# Side-chain swaps in a minibinder against a bacterial hydrolase

The binder covers a patch of a bacterial hydrolase where a loop displays a proline and a phenylalanine beside a helix rich in charged side chains. The binder itself has 69 residues and meets this surface with two helices and the loop between them.

Target sequence: MVIAVDFDGTIVTHEYPNIGKEIPFAIDTLKRLQQSPDNLLVLWTVREGVELKEAVEFCRSRGLEFYAVNKNYPEESAEHPEPRKLKADLFIDDRNLGGLPDWGVIYRMIMNGKFFDPITNDIEPEYQLPKKKGLFKSLFG

Starting binder sequence: MTERERIAEELRRLFAKYGLYPAIPEDDDAEVMENFEEYVERNVADYVPDEEDRREIRRLLRRLKRLFQ

Predicted complex (target, then binder):
């Protein structure tokens, strides 16, 4: 699965052009997702130039390297125009309609069930989930 | 309930006090557990203001890590 991951507001708090604080367990979770041979991580960010290099280095210094950065694959050429939207299977971004779930929840959604695989297993909202799970509640109502 | 499961359950309770729901390593290799512990050691003071809770989280993580070896 190709997973596109935003940076500001998703891996770190949104303090662009500065780098915010890591959102709890974001990088640890991404590293674990990447250990599965079925997953390829792509960084999908509005950052460019120096700010982009800083974001990539922030992740690399913490042991996280992406398969590609703002591209579908590393060899993708800017000389042959491609659609600007990535062809990823999944997008992790705090601006998705449902917002950003806790990174532990993201991990379980991806690894234990498909994207929306059985929300019903854990969806008795107050039964299985912490009281009013912030962003996750948007998926379960 | 295994000792690993009991430790993981207690860790989940402690993290939940602060709105955190990390995926505690279970059927993962020792490198995953090492990375998880290193992350928490580096960052727990930012997320868990209570010193007593921080000490307990570190203690539980050390015990859990031994079970991965």
């Amino acid at each position: 699965m190709v997973i596109a991951v935003d940076f500001d507001g998703t891996i770190v708090t949104h303090e662009y052009p500065n780098i915010g604080k890591e959102i709890p367990f974001a990088i640890d979770t991404l590293k674990r997702l990447q250990q599965s041979p079925d997953n390829l991580l792509v960084l999908w960010t509005v950052r460019e130039g120096v700010e982009l290099k800083e974001a990539v280095e922030f992740c690399r210094s913490r042991g996280l390297e992406f398969y590609a950065v703002n591209k579908n694959y590393p060899e993708e050429s800017a000389e042959h125009p491609e659609p600007r939207k990535l062809k990823a299977d999944l997008f992790i971004d705090d601006r998705n309609l449902g917002g950003l779930p806790d990174w532990g929840v993201i991990y379980r959604m991806i690894m234990n069930g498909k994207f929306f695989d059985p929300i019903t297993n854990d969806i008795e909202p107050e039964y299985q989930l912490p009281k009013k799970k912030g962003l996750f509640k948007s998926l379960f109502g | 309930m295994t000792e690993r499961e009991r430790i993981a359950e207690e860790l989940r309770r402690l993290f939940a006090k602060y709105g955190l729901y990390p995926a505690i390593p279970e059927d993962d290799d020792a490198e995953v557990m090492e990375n998880f512990e290193e992350y928490v050691e580096r960052n727990v003071a930012d997320y868990v203001p209570d010193e007593e809770d921080r000490r307990e989280i570190r203690r539980l993580l050390r015990r859990l890590k031994r079970l991965f070896q």

Every structure and binding outcome here is computed, with no affinity measurement behind it. Each candidate makes one swap in the baseline, the best design so far, and is compared with it.

## Pro25Asp

What happens when Pro25 in the binder's loop becomes aspartate?

Prediction: The candidate underperforms in silico and is dropped. Proline only grazes target Arg32, and with aspartate the binder cannot be placed reliably. Proline's rigid ring may matter more for loop shape than for direct contact.

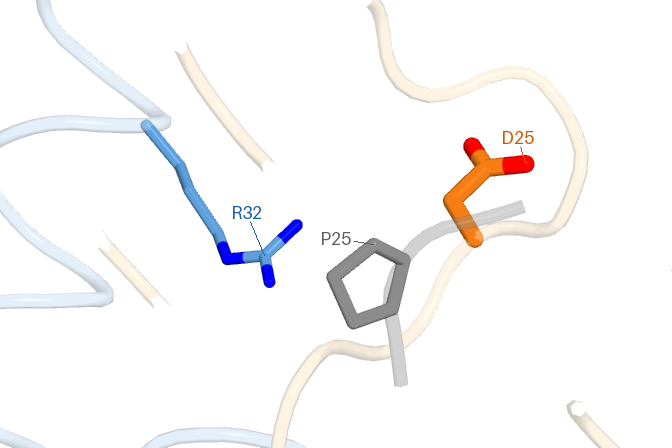
Pro25Asp is shown near target Arg32, with the old side chain gray, the new one orange and the target blue. Only one of the repeated predictions is pictured each time, with dashes for its possible hydrogen bonds; only those that persist from model to model count as bonds in the text.

## Ile24His

How does histidine fare in place of the binder's loop residue Ile24?

Prediction: The swap is predicted to be strongly deleterious, so isoleucine stays. Ile24 makes only glancing contact with target Arg32, and the variant's pose is uncertain. So slight a contact does not explain the size of the loss.

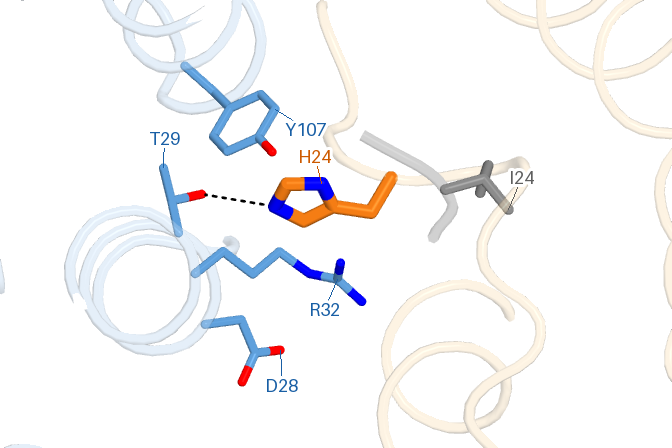
Ile24His appears with target Asp28, Thr29, Arg32 and Tyr107.

## Val32Asp

What follows when Val32, in the binder's second helix, becomes aspartate?

Prediction: This is a far poorer predicted binder, and the baseline stands. Valine rests against target Arg32. Aspartate could in principle pair with that arginine, but no dependable pose emerges, suggesting that compact nonpolar contact suits the site better.

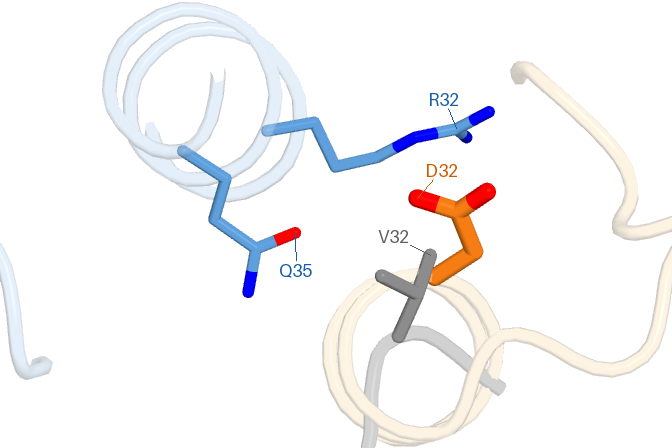
Val32Asp is laid onto the earlier design's pose beside target Arg32 and Gln35.

## Pro25Gln

How does uncharged glutamine do in place of binder Pro25?

Prediction: The predicted effect is strongly negative, and proline is retained. Its light contact with target Arg32 gives way to an uncertain pose. Since both charged and neutral replacements fall short, losing proline's backbone restraint is a plausible shared cause.

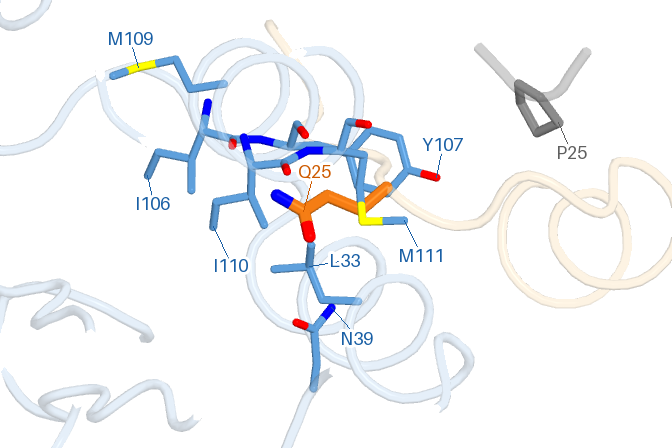
Pro25Gln is laid onto the earlier design's pose, with target residues including Leu33, Tyr107 and Ile110.

## Pro22Trp

What does tryptophan do in place of Pro22 in the binder's loop?

Prediction: It underperforms badly in silico and is set aside. Proline lies against target Phe25, whereas the variant has no trustworthy placement. The large indole may crowd this spot, or the loop may need proline's stiffness.

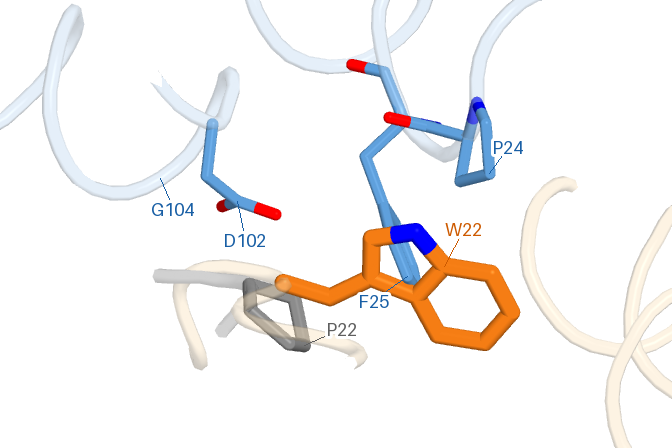
Pro22Trp is laid onto the earlier design's pose near target Pro24, Phe25, Asp102 and Gly104.

## Tyr39Ser

What comes of exchanging Tyr39, in the binder's second helix, for serine?

Prediction: The candidate outperforms in silico and becomes the baseline. Tyrosine contacts target Glu22 and Phe25 and hydrogen-bonds to the Phe25 backbone, while serine sits against target Phe25 and Asp28.

Elsewhere, binder Asn35 gains a hydrogen bond to target Lys31, binder Phe36 a backbone hydrogen bond to target Asp28, and binder Arg42 a salt bridge with target Glu22. Removing the bulky ring probably lets the helix settle so that its other residues can engage.

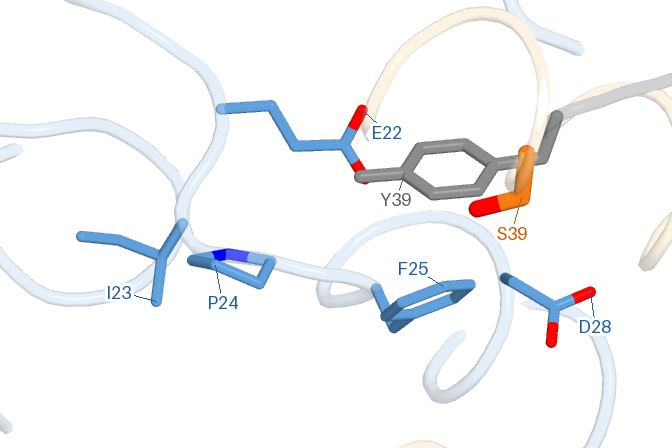
Tyr39Ser is shown with target Glu22, Ile23, Pro24, Phe25 and Asp28.

## Val40Ala

How does the binder respond when neighboring Val40 becomes alanine?

Prediction: The swap is predicted to be beneficial and joins Ser39 in the baseline. Both side chains touch target Phe25, but binder Asn35, Phe36 and Arg42 now add packing against target Lys31, Asp28 and Arg62, respectively. Alanine may allow a closer fit, and it generally favors helices more than valine does.

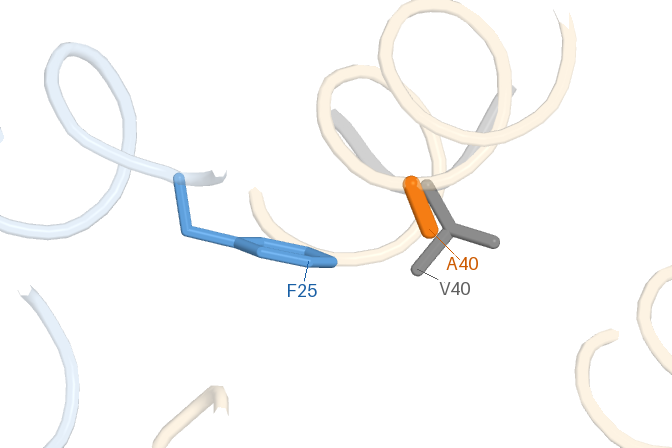
Val40Ala is shown beside target Phe25.

## Ala23Gly

What is the effect of turning Ala23 in the binder's loop into glycine?

Prediction: The result is a much poorer predicted binder, so alanine remains. The backbone hydrogen bond to target Arg32 survives, but contact with target Tyr107 disappears along with the methyl group. That loss, perhaps with added loop flexibility, is the likely cost.

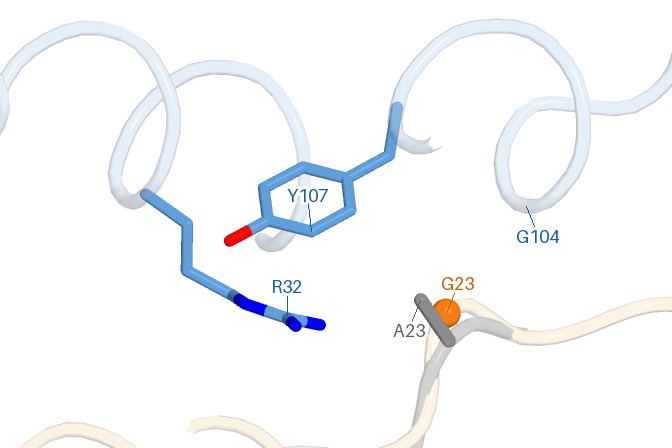
Ala23Gly appears with target Arg32, Gly104 and Tyr107.

## Asp46Lys

What if lysine reverses the charge of Asp46 in the binder's second helix?

Prediction: The predicted effect is sharply negative, and the swap is discarded. Aspartate lies against target Lys21, while lysine finds no lasting partner, possibly because like charges repel. Binder Tyr21 gains a backbone hydrogen bond with target Gly104, but binder Asn35 and Phe36 lose their hydrogen bonds to target Lys31 and Asp28.

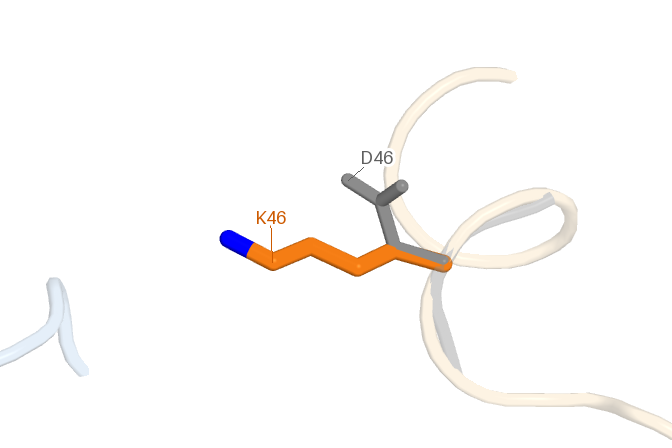
Asp46Lys is shown with the old binder laid onto the new pose and no target residue close enough to draw.

## Leu20Met

How does methionine compare with Leu20 in the binder's loop?

Prediction: This candidate is a far better predicted binder, and Met20 enters the baseline. Leucine contacts target Pro24, whereas methionine reaches both Pro24 and Phe25. Binder Tyr21 gains a backbone-to-backbone hydrogen bond with target Gly104, although binder Asn43 loses its packing against target Phe25. Methionine's flexible, unbranched chain may follow this nonpolar surface more closely.

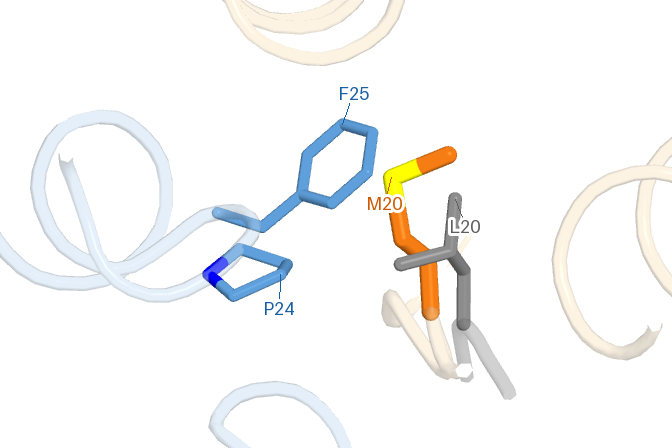
Leu20Met is shown with target Pro24 and Phe25.

## Asp29Leu

What happens when Asp29 in the binder's loop becomes leucine?

Prediction: The swap is predicted to be neutral and is not carried forward. Neither side chain keeps in contact with the target, which may explain the tolerance. A new hydrogen bond from binder Asn43 to target Glu22 brings no evident advantage.

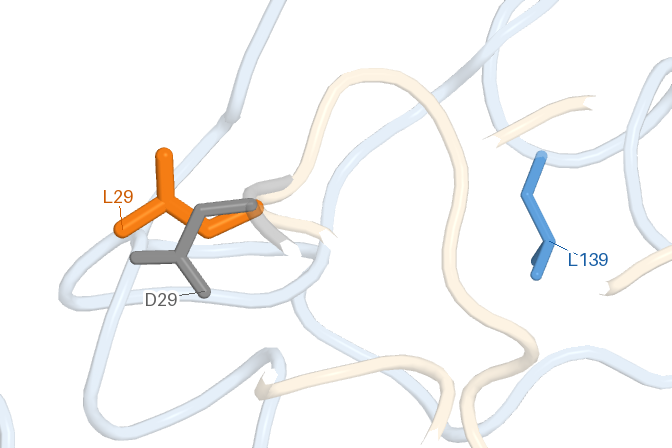
Asp29Leu is shown with target Leu139.

## Asn43Thr

How does threonine fare in place of Asn43 in the binder's second helix?

Prediction: It performs about equally in silico, so the baseline stays. Asparagine contacts target Pro24 and hydrogen-bonds to the backbone of target Phe25; threonine touches both without that bond. Binder Met20 loses contact with target Phe25, and binder Tyr21 shifts its backbone hydrogen bond from target Gly104 to Asp102. These changes may roughly cancel.

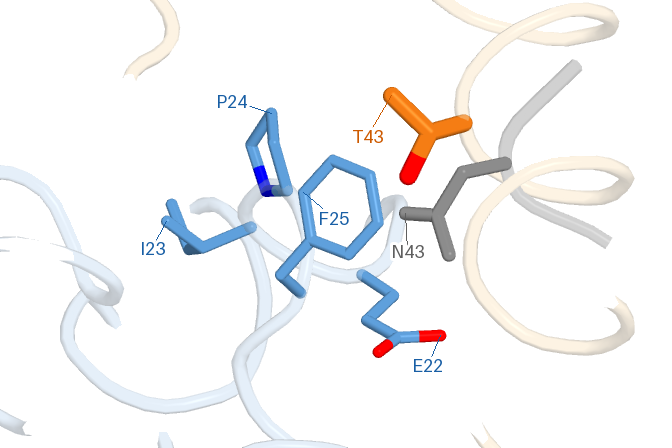
Asn43Thr appears with target Glu22, Ile23, Pro24 and Phe25.

## Val32Tyr

What does tyrosine do in place of binder Val32?

Prediction: The swap is predicted to be highly deleterious, and valine stays. Tyrosine keeps the contact with target Arg32 and adds a hydrogen bond to it, while binder Asn43 regains packing against target Phe25. However, binder Asp28 loses its salt bridge to target Arg32, and binder Phe36 loses its packing and backbone hydrogen bond with target Asp28. Together with Val32Asp, this suggests a site suited to a small nonpolar residue.

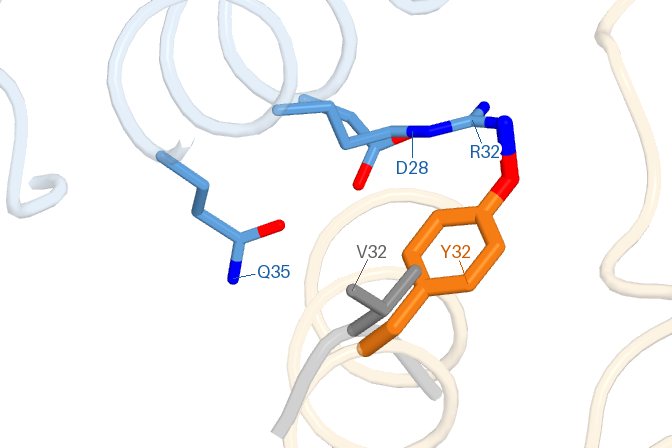
Val32Tyr is shown with target Asp28, Arg32 and Gln35.

## Glu31Met

What follows when Glu31 in the binder's second helix becomes methionine?

Prediction: The predicted effect is negligible, leaving the baseline unchanged. Either side chain merely brushes target Gln35, so this position probably contributes little to the interface.

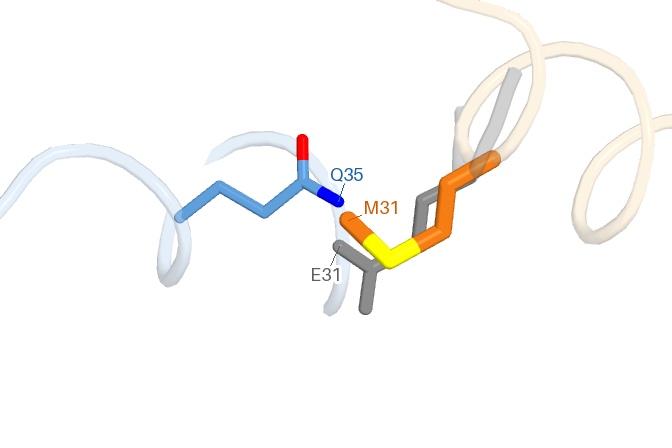
Glu31Met is shown near target Gln35.

## Asp46Trp

How does tryptophan compare with binder Asp46?

Prediction: It underperforms by a wide margin in silico and is not kept. Like aspartate, tryptophan lies against target Lys21, and binder Asn43 gains packing against target Phe25. The contacts alone do not explain the drop, though losing a negative charge near the lysine might.

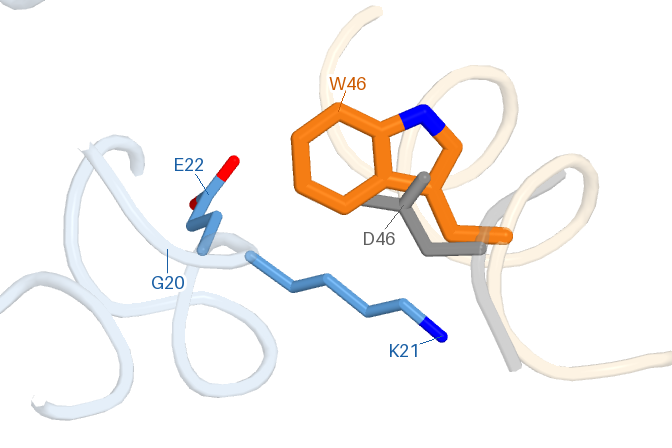
Asp46Trp appears with target Gly20, Lys21 and Glu22.

## Asp46Pro

What comes of replacing binder Asp46 with proline?

Prediction: The candidate is a far poorer predicted binder, so aspartate remains. Contact with target Lys21 becomes marginal. Binder Met20 and Phe36 lose packing against target Phe25 and Asp28, respectively, and binder Tyr21 trades its backbone bond with target Gly104 for one to Asp102. Proline may distort the helix, but all three replacements remove the negative charge, a plausible common cause.

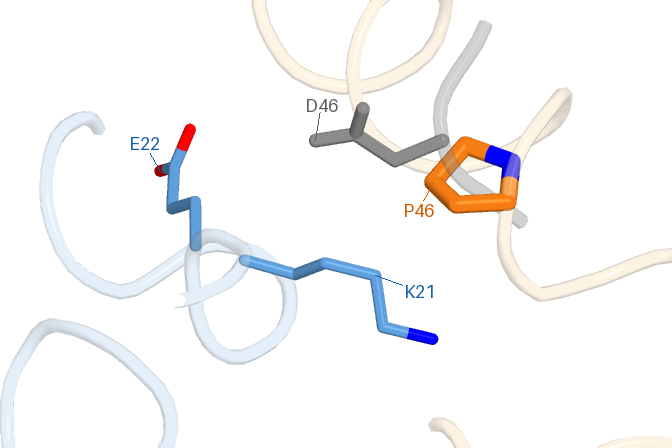
Asp46Pro is shown with target Lys21 and Glu22.

## Leu20Met, Tyr39Ser and Val40Ala together

The best design carries these three swaps and far outperforms the start in silico, with a confidently modelled interface.

Final binder sequence: MTERERIAEELRRLFAKYGMYPAIPEDDDAEVMENFEESAERNVADYVPDEEDRREIRRLLRRLKRLFQ

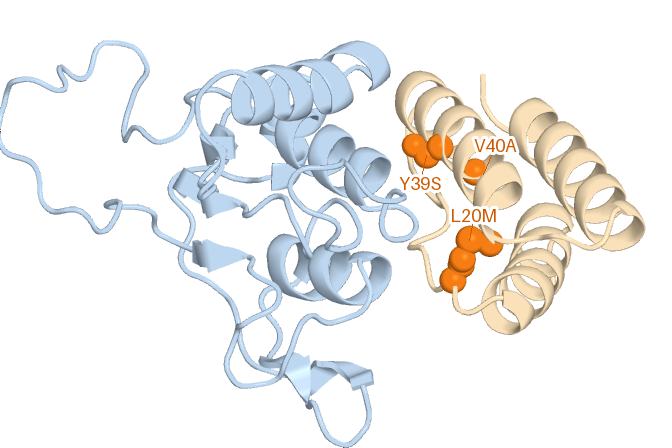
The final complex shows the target in pale blue and the binder in pale orange, with the side chains from Leu20Met, Tyr39Ser and Val40Ala as orange spheres.

## What this target wants from a binder

The predictions favor a largely nonpolar cradle around target Pro24 and Phe25, built from binder Phe15, Pro22, Phe36, Tyr47 and a flexible Met20. Small side chains at binder positions 39 and 40 appear to help binder Asn35, Phe36 and Arg42 engage target Lys31, Asp28 and Glu22. Around target Arg32, the favored binder has a compact Val32, a salt-bridging Asp28 and Ala23, which also meets target Tyr107. Near target Lys21, aspartate is preferred at binder position 46.

On the binder, the predictions argue against replacing Pro22, Ile24, Pro25 or Asp46, putting glycine at position 23, or adding bulk or negative charge at position 32. Positions 29, 31 and 43 tolerate the swaps tried. A swap is best judged across the whole interface, since a local gain can come with losses elsewhere.